The starting design is an 88-residue minibinder that lays its second and third helices against the target, a PIN domain-containing protein. Every effect on binding described here comes from computation rather than measurement, as does every structure.

Target sequence: MSERVETVVLDSEALSAWIAQDRKLLAMLQVFHDMGADLVTGANTIVEVSHSRTNMPRLNWVLSRVKVEPVTEQAAKAAAELLKGAGLHGHKYAIDATVAEVALRQPKPVALLTSDNDDMTKLCGNQVRIIPL

Starting design: DDEDDEKTEKVLEGIAKLVKKPFKKNKPFSIAFVQLLELLKGDKEDLKFFLKQALRAAGVSKEVTDALTSDSNVDKLIKLLVKKFKEQ

A model of the two together, with the target as the first chain:
Amino acid sequence: MSERVETVVLDSEALSAWIAQDRKLLAMLQVFHDMGADLVTGANTIVEVSHSRTNMPRLNWVLSRVKVEPVTEQAAKAAAELLKGAGLHGHKYAIDATVAEVALRQPKPVALLTSDNDDMTKLCGNQVRIIPL
Amino acid sequence: DDEDDEKTEKVLEGIAKLVKKPFKKNKPFSIAFVQLLELLKGDKEDLKFFLKQALRAAGVSKEVTDALTSDSNVDKLIKLLVKKFKEQ
């Protein structure tokens, strides 16, 4: 019973797929929701997923279904420590690190939906189940 | 061999009946779940992961769940679940 995923963390690629109504992502989210999991993302994913052609009503609807965790000074410092431990540069991996920090502090077990499997594995280790998009 | 496969199939069918009742009302084994299984063809580790999640949510023990989702059983389980869903 405690092995069931309690938290699903979405990176910007997962949000983008949700906005675009990707069939596999929608099916995964419905399955997790039916099992009682909470959906979470880091606030900087909103910045990363947005562009000039973004369907803002659709994005806002998606965000209303997700707990958006702020990037506080404390969270940013914790994300910086993950980068240091993984040997990754903040210039390139800053947003990934803030998503990893969110995932690492959520109620376990955690699944992280991402297209960046290798980098997220370096940041999270084996503490979360990484599901590649 | 054929005798071991037949015993495995009977165990899987029994579990599928238990887990899917009522299938359209059982959220772990919904339309979305069957669709996901079909969309995850070729991603065996992800298939096993979602199957384990659903079986555990439905109350199947860890030991039985691990056996049903082994490499030798997982494809048979998926075929059975998809078949049973389509029969409704």
């Amino acid at each position: 019973m405690s092995e069931r995923v309690e938290t699903v963390v979405l990176d910007s690629e997962a949000l983008s797929a949700w906005i675009a109504q990707d069939r596999k992502l929608l099916a995964m989210l419905q399955v997790f929701h039916d099992m009682g999991a909470d959906l979470v993302t880091g606030a900087n994913t909103i910045v990363e997923v947005s562009h000039s052609r973004t369907n803002m009503p659709r994005l806002n609807w998606v965000l209303s279904r997700v707990k958006v965790e702020p990037v506080t000074e404390q969270a940013a410092k914790a994300a910086a420590e993950l980068l240091k431990g993984a040997g990754l540069h903040g210039h390139k991996y800053a947003i990934d690190a803030t998503v990893a920090e969110v995932a690492l502090r959520q109620p376990k077990p955690v699944a992280l939906l991402t297209s960046d499997n290798d980098d997220m594995t370096k940041l999270c280790g084996n503490q979360v189940r990484i599901i590649p998009l | 061999d054929d005798e071991d496969d037949e015993k495995t199939e009977k165990v899987l069918e029994g579990i599928a009946k238990l887990v899917k009742k009522p299938f359209k009302k059982n959220k772990p084994f919904s339309i979305a779940f069957v669709q996901l299984l079909e969309l995850l063809k070729g991603d065996k580790e992800d298939l096993k992961f979602f199957l384990k999640q659903a079986l555990r949510a439905a109350g199947v023990s860890k030991e039985v769940t691990d056996a049903l989702t082994s490499d030798s059983n997982v494809d048979k389980l998926i075929k059975l679940l998809v078949k049973k869903f389509k029969e409704q």

The binder's second helix follows a target helix: Leu39 rests on the target's Arg23 and Lys24, Leu36 on Ala27, Met28 and Val31, Ala32 on Gln30, Phe33 on Val31, and Lys27 on Asp34. From the third helix, the binder's Phe49 and Phe50 cover a largely hydrophobic patch that includes the target's Phe32 and Ile131. Beside them, the binder's Glu45 and Asp46 engage the target's Arg129, while Gln53 and Arg56 reach its N-terminal loop. Each design below is made from, and compared with, the current lead, which is initially this starting design. All substitutions are in the binder.

What does Phe50→Tyr + Gln53→Asn do? Computed binding goes down sharply. In the lead, Phe50 packs against the target's Met28, Val31, Phe32 and Ile131, and Gln53 hydrogen-bonds to the backbone of its Glu3 and Val5. The new design has no reliable placement on the target. Tyrosine may push a hydroxyl into a greasy patch, and asparagine may be too short to reach the backbone, but the two effects cannot be separated.

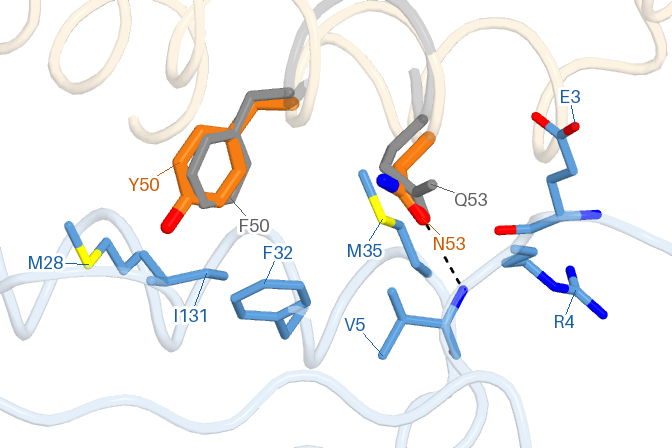
Phe50→Tyr + Gln53→Asn near the target's Glu3, Val5, Met28 and Phe32, with old side chains in gray, new ones in orange and target residues in blue. Here and below, any dashes link polar atoms that lie close in one sampled model; the description keeps to bonds found in a majority of the models.

How does Gln53→Phe fare? It is predicted to be very damaging, and the binder's position becomes uncertain. Besides making its backbone hydrogen bonds, Gln53 lies against the target's Arg4 and Met35. A phenyl ring could offer packing but cannot replace those bonds, so the likely problem is a bulky, nonpolar group where the target presents polar backbone atoms.

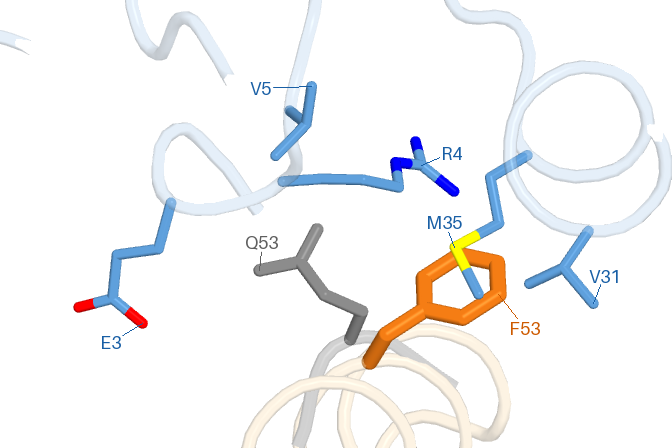
Gln53→Phe overlaid on the lead's pose, near the target's Glu3, Arg4, Val5 and Met35.

What follows from Glu45→Leu + Phe50→Tyr? Predicted affinity decreases steeply, with no dependable binding arrangement. Glu45 in the lead makes a hydrogen bond involving backbone with the target's Arg129, and leucine removes a negative charge near that arginine. Tyrosine at position 50 again accompanies a large loss, which casts suspicion on its hydroxyl, though it is never tested alone.

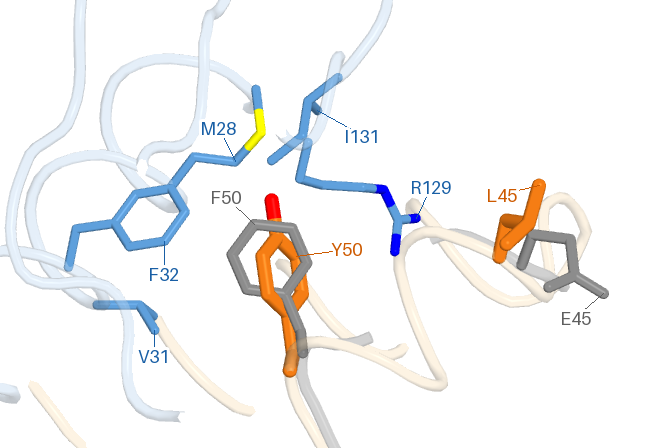
Glu45→Leu + Phe50→Tyr overlaid on the lead's pose, near the target's Met28, Phe32, Arg129 and Ile131.

Where does Phe33→Thr leave the design? The modelled interaction gets much weaker, and no convincing complex forms. Phe33 packs against the target's Val31, a modest contact for so large an effect. Threonine is small, polar and a poorer helix former, so it may both uncover the valine and unsettle the binder's second helix.

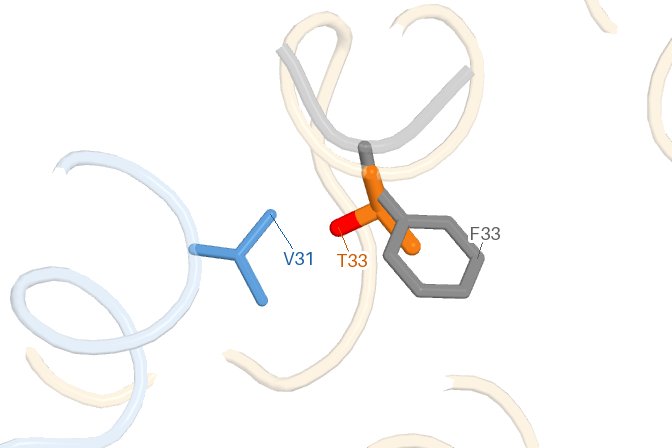
Phe33→Thr beside the target's Val31.

What is the effect of Glu45→Tyr + Gln53→Thr? Predicted binding is greatly reduced. These substitutions alter the residues that hydrogen-bond to the target's Arg129 and to its N-terminal loop, and the binder no longer settles in a trustworthy position. Threonine probably lacks glutamine's reach, and tyrosine lacks glutamate's charge. Either could be responsible.

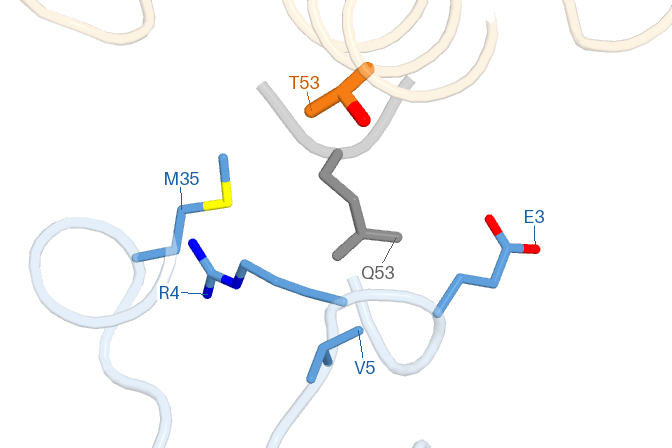
Gln53→Thr overlaid on the lead's pose, near the target's Glu3, Arg4, Val5 and Met35.

What happens with Thr65→Ile? It is predicted to be tolerated, without a gain, so the lead stays as it is. Position 65 is in the fourth helix, and neither side chain keeps in contact with the target. The salt bridge between the binder's Arg56 and the target's Glu3 disappears in this model, suggesting that the pairing contributes little.

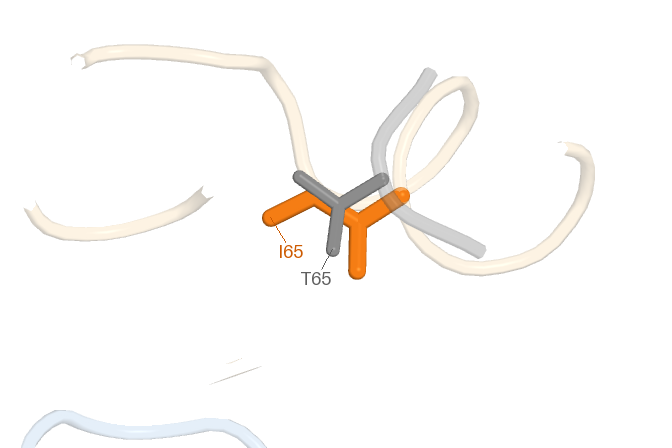
Thr65→Ile, with no target residue close enough to be drawn.

How does the interface respond to Lys27→Met? Computed binding drops a long way, and the binder cannot be placed with confidence. Lys27 lies against the target's Asp34. Methionine has a similar length but no charge, so the loss of a positive group near the aspartate may matter, although the lead shows only packing there and no salt bridge.

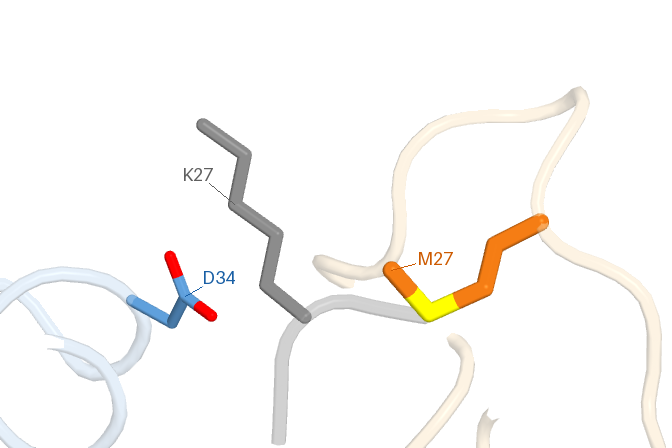
Lys27→Met overlaid on the lead's pose, beside the target's Asp34.

What comes of Phe49→Ser + Gln53→Phe? The pair is predicted to be severely damaging, leaving no well-defined complex. Phe49 spans the target's Val5, Phe32, Arg129 and Ile131, a surface that serine is far too small to cover. However, Gln53→Phe causes a large loss by itself, so this design cannot reveal what the serine costs.

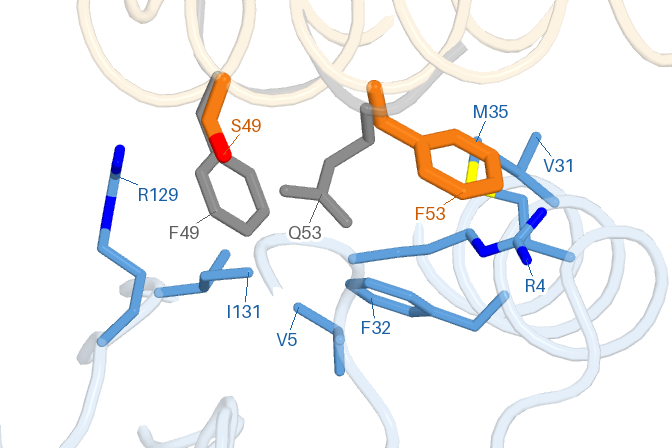
Phe49→Ser + Gln53→Phe overlaid on the lead's pose, near the target's Val5, Phe32, Met35, Arg129 and Ile131.

What does Ala32→Met + Glu45→Trp bring? Predicted affinity decreases heavily, and the model offers no credible docking. The binder's Ala32 sits close against the target's Gln30, where methionine may not fit. Tryptophan, meanwhile, puts a large uncharged ring next to the target's Arg129. Every replacement of Glu45 so far has come with another substitution, so its own importance remains uncertain.

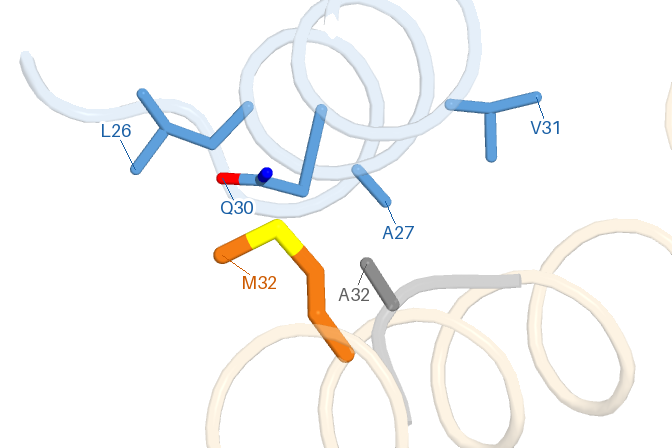
Ala32→Met near the target's Leu26, Ala27, Gln30 and Val31.

How does Arg56→Glu turn out? Predicted binding is greatly improved, and this design becomes the current lead. Arg56 forms a salt bridge with the target's Glu3, whereas Glu56 packs against that residue and hydrogen-bonds to the backbone of Glu3 and Arg4. Elsewhere, the binder's Phe23 and Asn26 meet the target's Asp34, the latter through a hydrogen bond, as Lys27 loses its contact there. The binder's Phe29 also gains packing on the target's Val31.

A carboxylate can accept hydrogen bonds from backbone NH groups, and these may hold a flexible loop better than an exposed salt bridge does. Judging by the side-chain charges of positions 56 and 3 alone would miss this possibility.

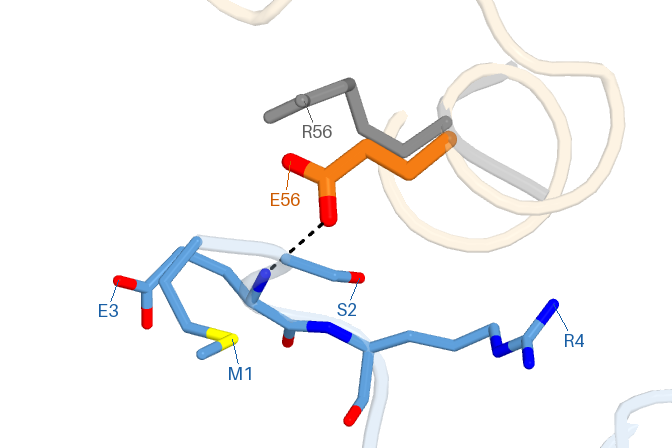
Arg56→Glu near the target's Met1, Ser2, Glu3 and Arg4.

With Glu56 in place, what does Gly42→Asp do? Predicted binding is essentially unchanged, and the substitution is not kept. Position 42 is in a binder loop, with no lasting target contact as either glycine or aspartate. A salt bridge appears between the binder's Lys62 and the target's Glu3, but brings no evident benefit.

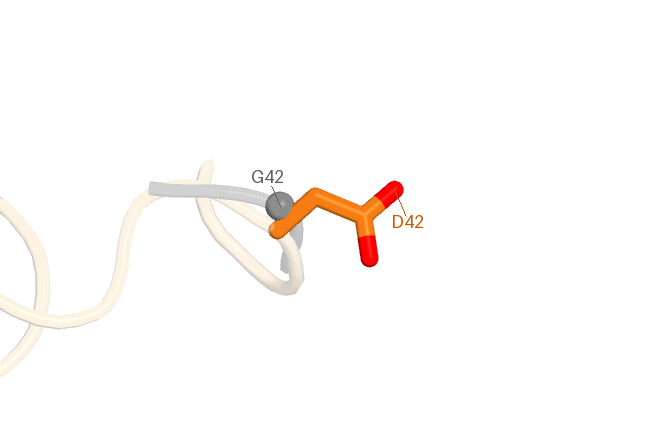
Gly42→Asp, with no target residue near enough to be shown.

What is the result of Ala32→Val + Phe50→His? Computed binding goes down markedly, and the binder's placement is again unreliable. In the current lead, Ala32 fits against the target's Ala27 and Gln30, which branched valine could crowd. Histidine brings a smaller, more polar ring to the target's Met28, Val31, Phe32 and Ile131. Both are plausible causes, and neither is isolated.

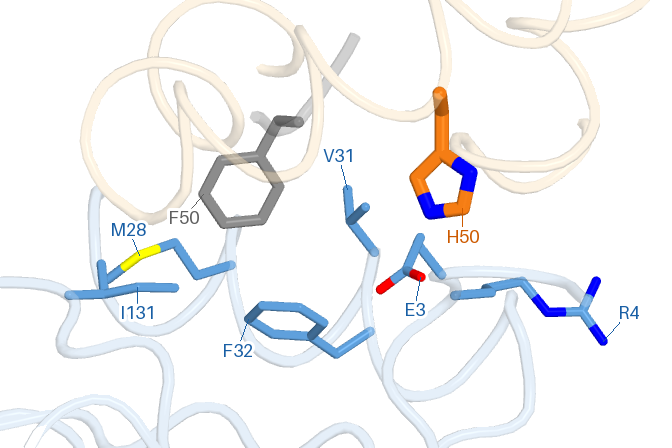
Phe50→His overlaid on the lead's pose, near the target's Met28, Val31, Phe32 and Ile131.

What about Asp46→Thr + Ala54→Val? The pair is predicted to be advantageous, and both substitutions join Glu56 in the current lead. Asp46 gives up its salt bridge with the target's Arg129, and Thr46 only grazes that residue, Met28, Ile131 and Pro132. Ala54 brushes the target's Met35, while Val54 lightly touches Val31 as well. The binder's Phe23 moves from the target's Asp34 to Met35, Ala57 also packs on Met35, and Phe50 loses contact with Ile131.

Better burial of the methionine may explain the gain, but the direct contacts are faint and neither substitution can take the credit alone. The salt bridge, at least, appears dispensable in this combination.

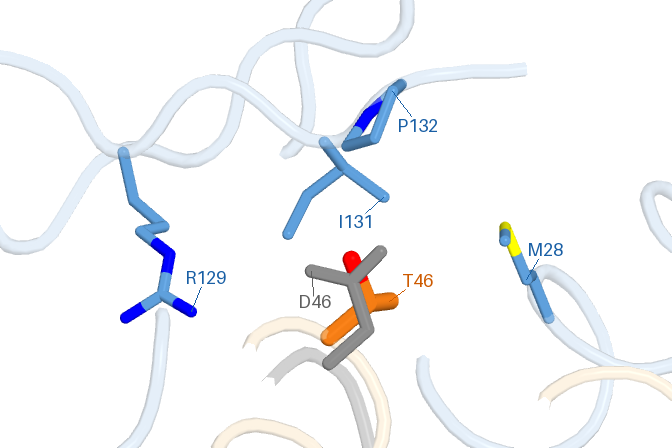
Asp46→Thr near the target's Met28, Arg129, Ile131 and Pro132.

How does this lead take Ala32→Arg + Ala57→Ser? The modelled interaction gets far weaker. Arg32 stays against the target's Gln30 and forms a salt bridge with Asp34, but no longer packs on Ala27. Ser57 hydrogen-bonds to the target's Arg4 in place of alanine's packing on Arg4 and Met35. Although the binder's Leu40 now reaches the target's Lys24, Phe23 leaves Met35, and the hydrogen bonds from Asn26 to Asp34 and from Glu56 to Ser2 are lost. The new polar contacts seem to come at the expense of a better overall fit.

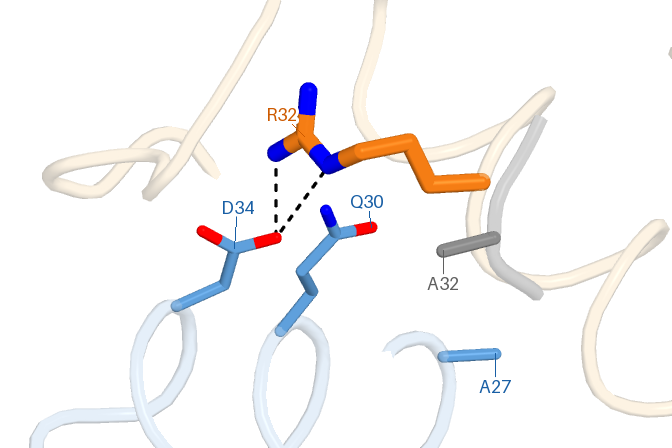
Ala32→Arg near the target's Ala27, Gln30 and Asp34.

What changes with Phe49→Trp? Predicted affinity decreases substantially. Tryptophan touches the same target residues as phenylalanine: Val5, Phe32, Arg129 and Ile131. The differences lie elsewhere, with the binder's Val54 gaining packing on the target's Met35 while Phe23 loses Met35, Leu36 loses Ala27 and Leu39 loses Arg23. The larger ring may act as a wedge, easing the second helix away from the target.

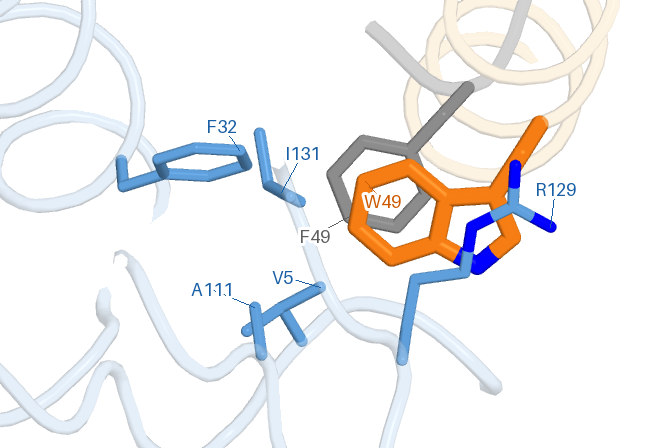
Phe49→Trp among the target's Val5, Phe32, Ala111, Arg129 and Ile131.

What does Gln53→Phe do in the current lead? Predicted binding is sharply reduced, as in the starting design, and no clear pose emerges. Here Gln53 packs on the target's Arg4 and Val5 and still hydrogen-bonds to the backbone of Glu3 and Val5. The additional hold that Glu56 has on this loop apparently cannot make up for replacing the glutamine.

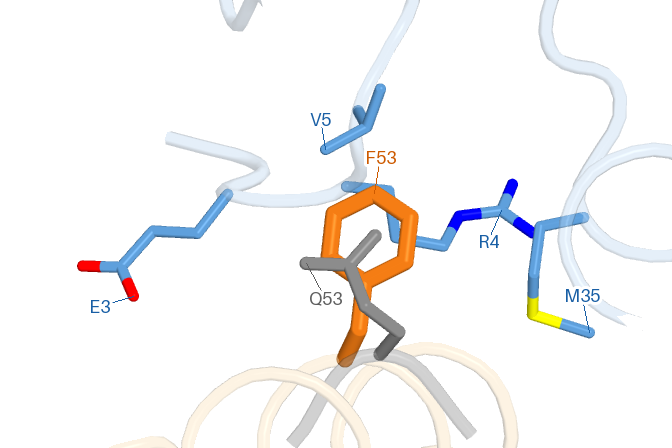
Gln53→Phe overlaid on the lead's pose, beside the target's Glu3, Arg4, Val5 and Met35.

How does Ala32→Arg + Lys62→Glu compare? Computed binding goes down by a wide margin. Arg32 again pairs with the target's Asp34 and loses Ala27, and again the binder's Asn26 gives up its hydrogen bond to Asp34 while Leu40 meets the target's Lys24. That repetition suggests the arginine displaces Asn26 and shifts the helix. Lys62 packs on and forms a salt bridge with the target's Glu3, whereas Glu62, possibly repelled, only skims Met1. The binder's Gln53 also loses its packing on Arg4 and Val5, so both ends of the interface are disturbed.

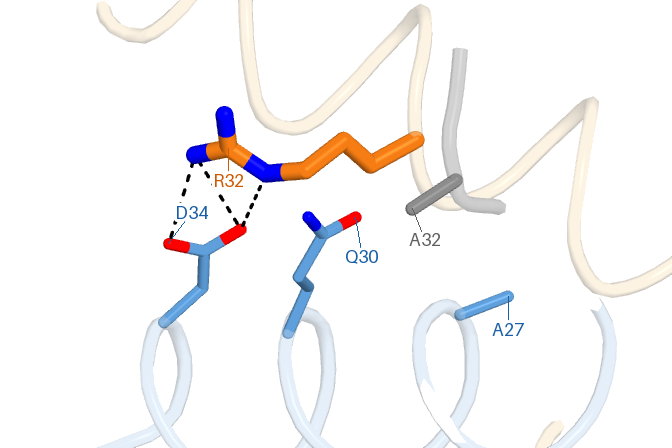
Ala32→Arg beside the target's Ala27, Gln30 and Asp34.

What is the outcome of Leu39→Met? It is predicted to be tolerated but offers no advantage, and leucine is retained. Both side chains lie against the target's Arg23 and Lys24, presumably on their hydrocarbon portions, which either a branched or a straight nonpolar chain can cover.

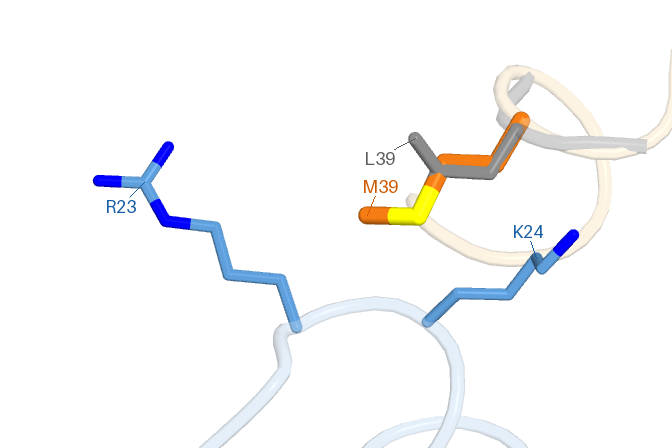
Leu39→Met beside the target's Arg23 and Lys24.

The best design overall carries Asp46→Thr + Ala54→Val + Arg56→Glu. Its predicted binding is greatly improved over the start, and its interface is modelled with confidence.

Final design: DDEDDEKTEKVLEGIAKLVKKPFKKNKPFSIAFVQLLELLKGDKETLKFFLKQVLEAAGVSKEVTDALTSDSNVDKLIKLLVKKFKEQ

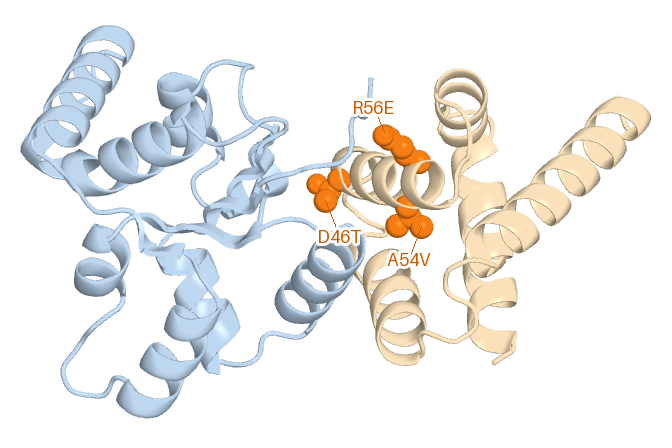
The final complex, with the target in pale blue, the binder in pale orange and the side chains that differ from the start as orange spheres.

The predictions favor a closely fitted hydrophobic center, with the binder's Phe33, Leu36, Phe49 and Phe50 covering the target's Met28, Val31, Phe32 and their neighbors, and Phe23, Phe29 and Ala57 gathered around Met35. At the target's N-terminal loop, they favor side chains that can hydrogen-bond to backbone, glutamine at binder position 53 and glutamate at 56, with Lys62 nearby. Thr46 and Val54 are favored as a pair, and position 39 accepts leucine or methionine.

The predictions argue against phenylalanine at 53, tryptophan at 49, threonine at 33 and, in the starting design, methionine at 27. On the weaker evidence of paired substitutions, they also favor keeping binder positions 32 and 57 as alanine, 45 as glutamate and 50 free of polar ring atoms. An added salt bridge is no guarantee of better computed binding to this target, particularly when it costs packing or backbone hydrogen bonds.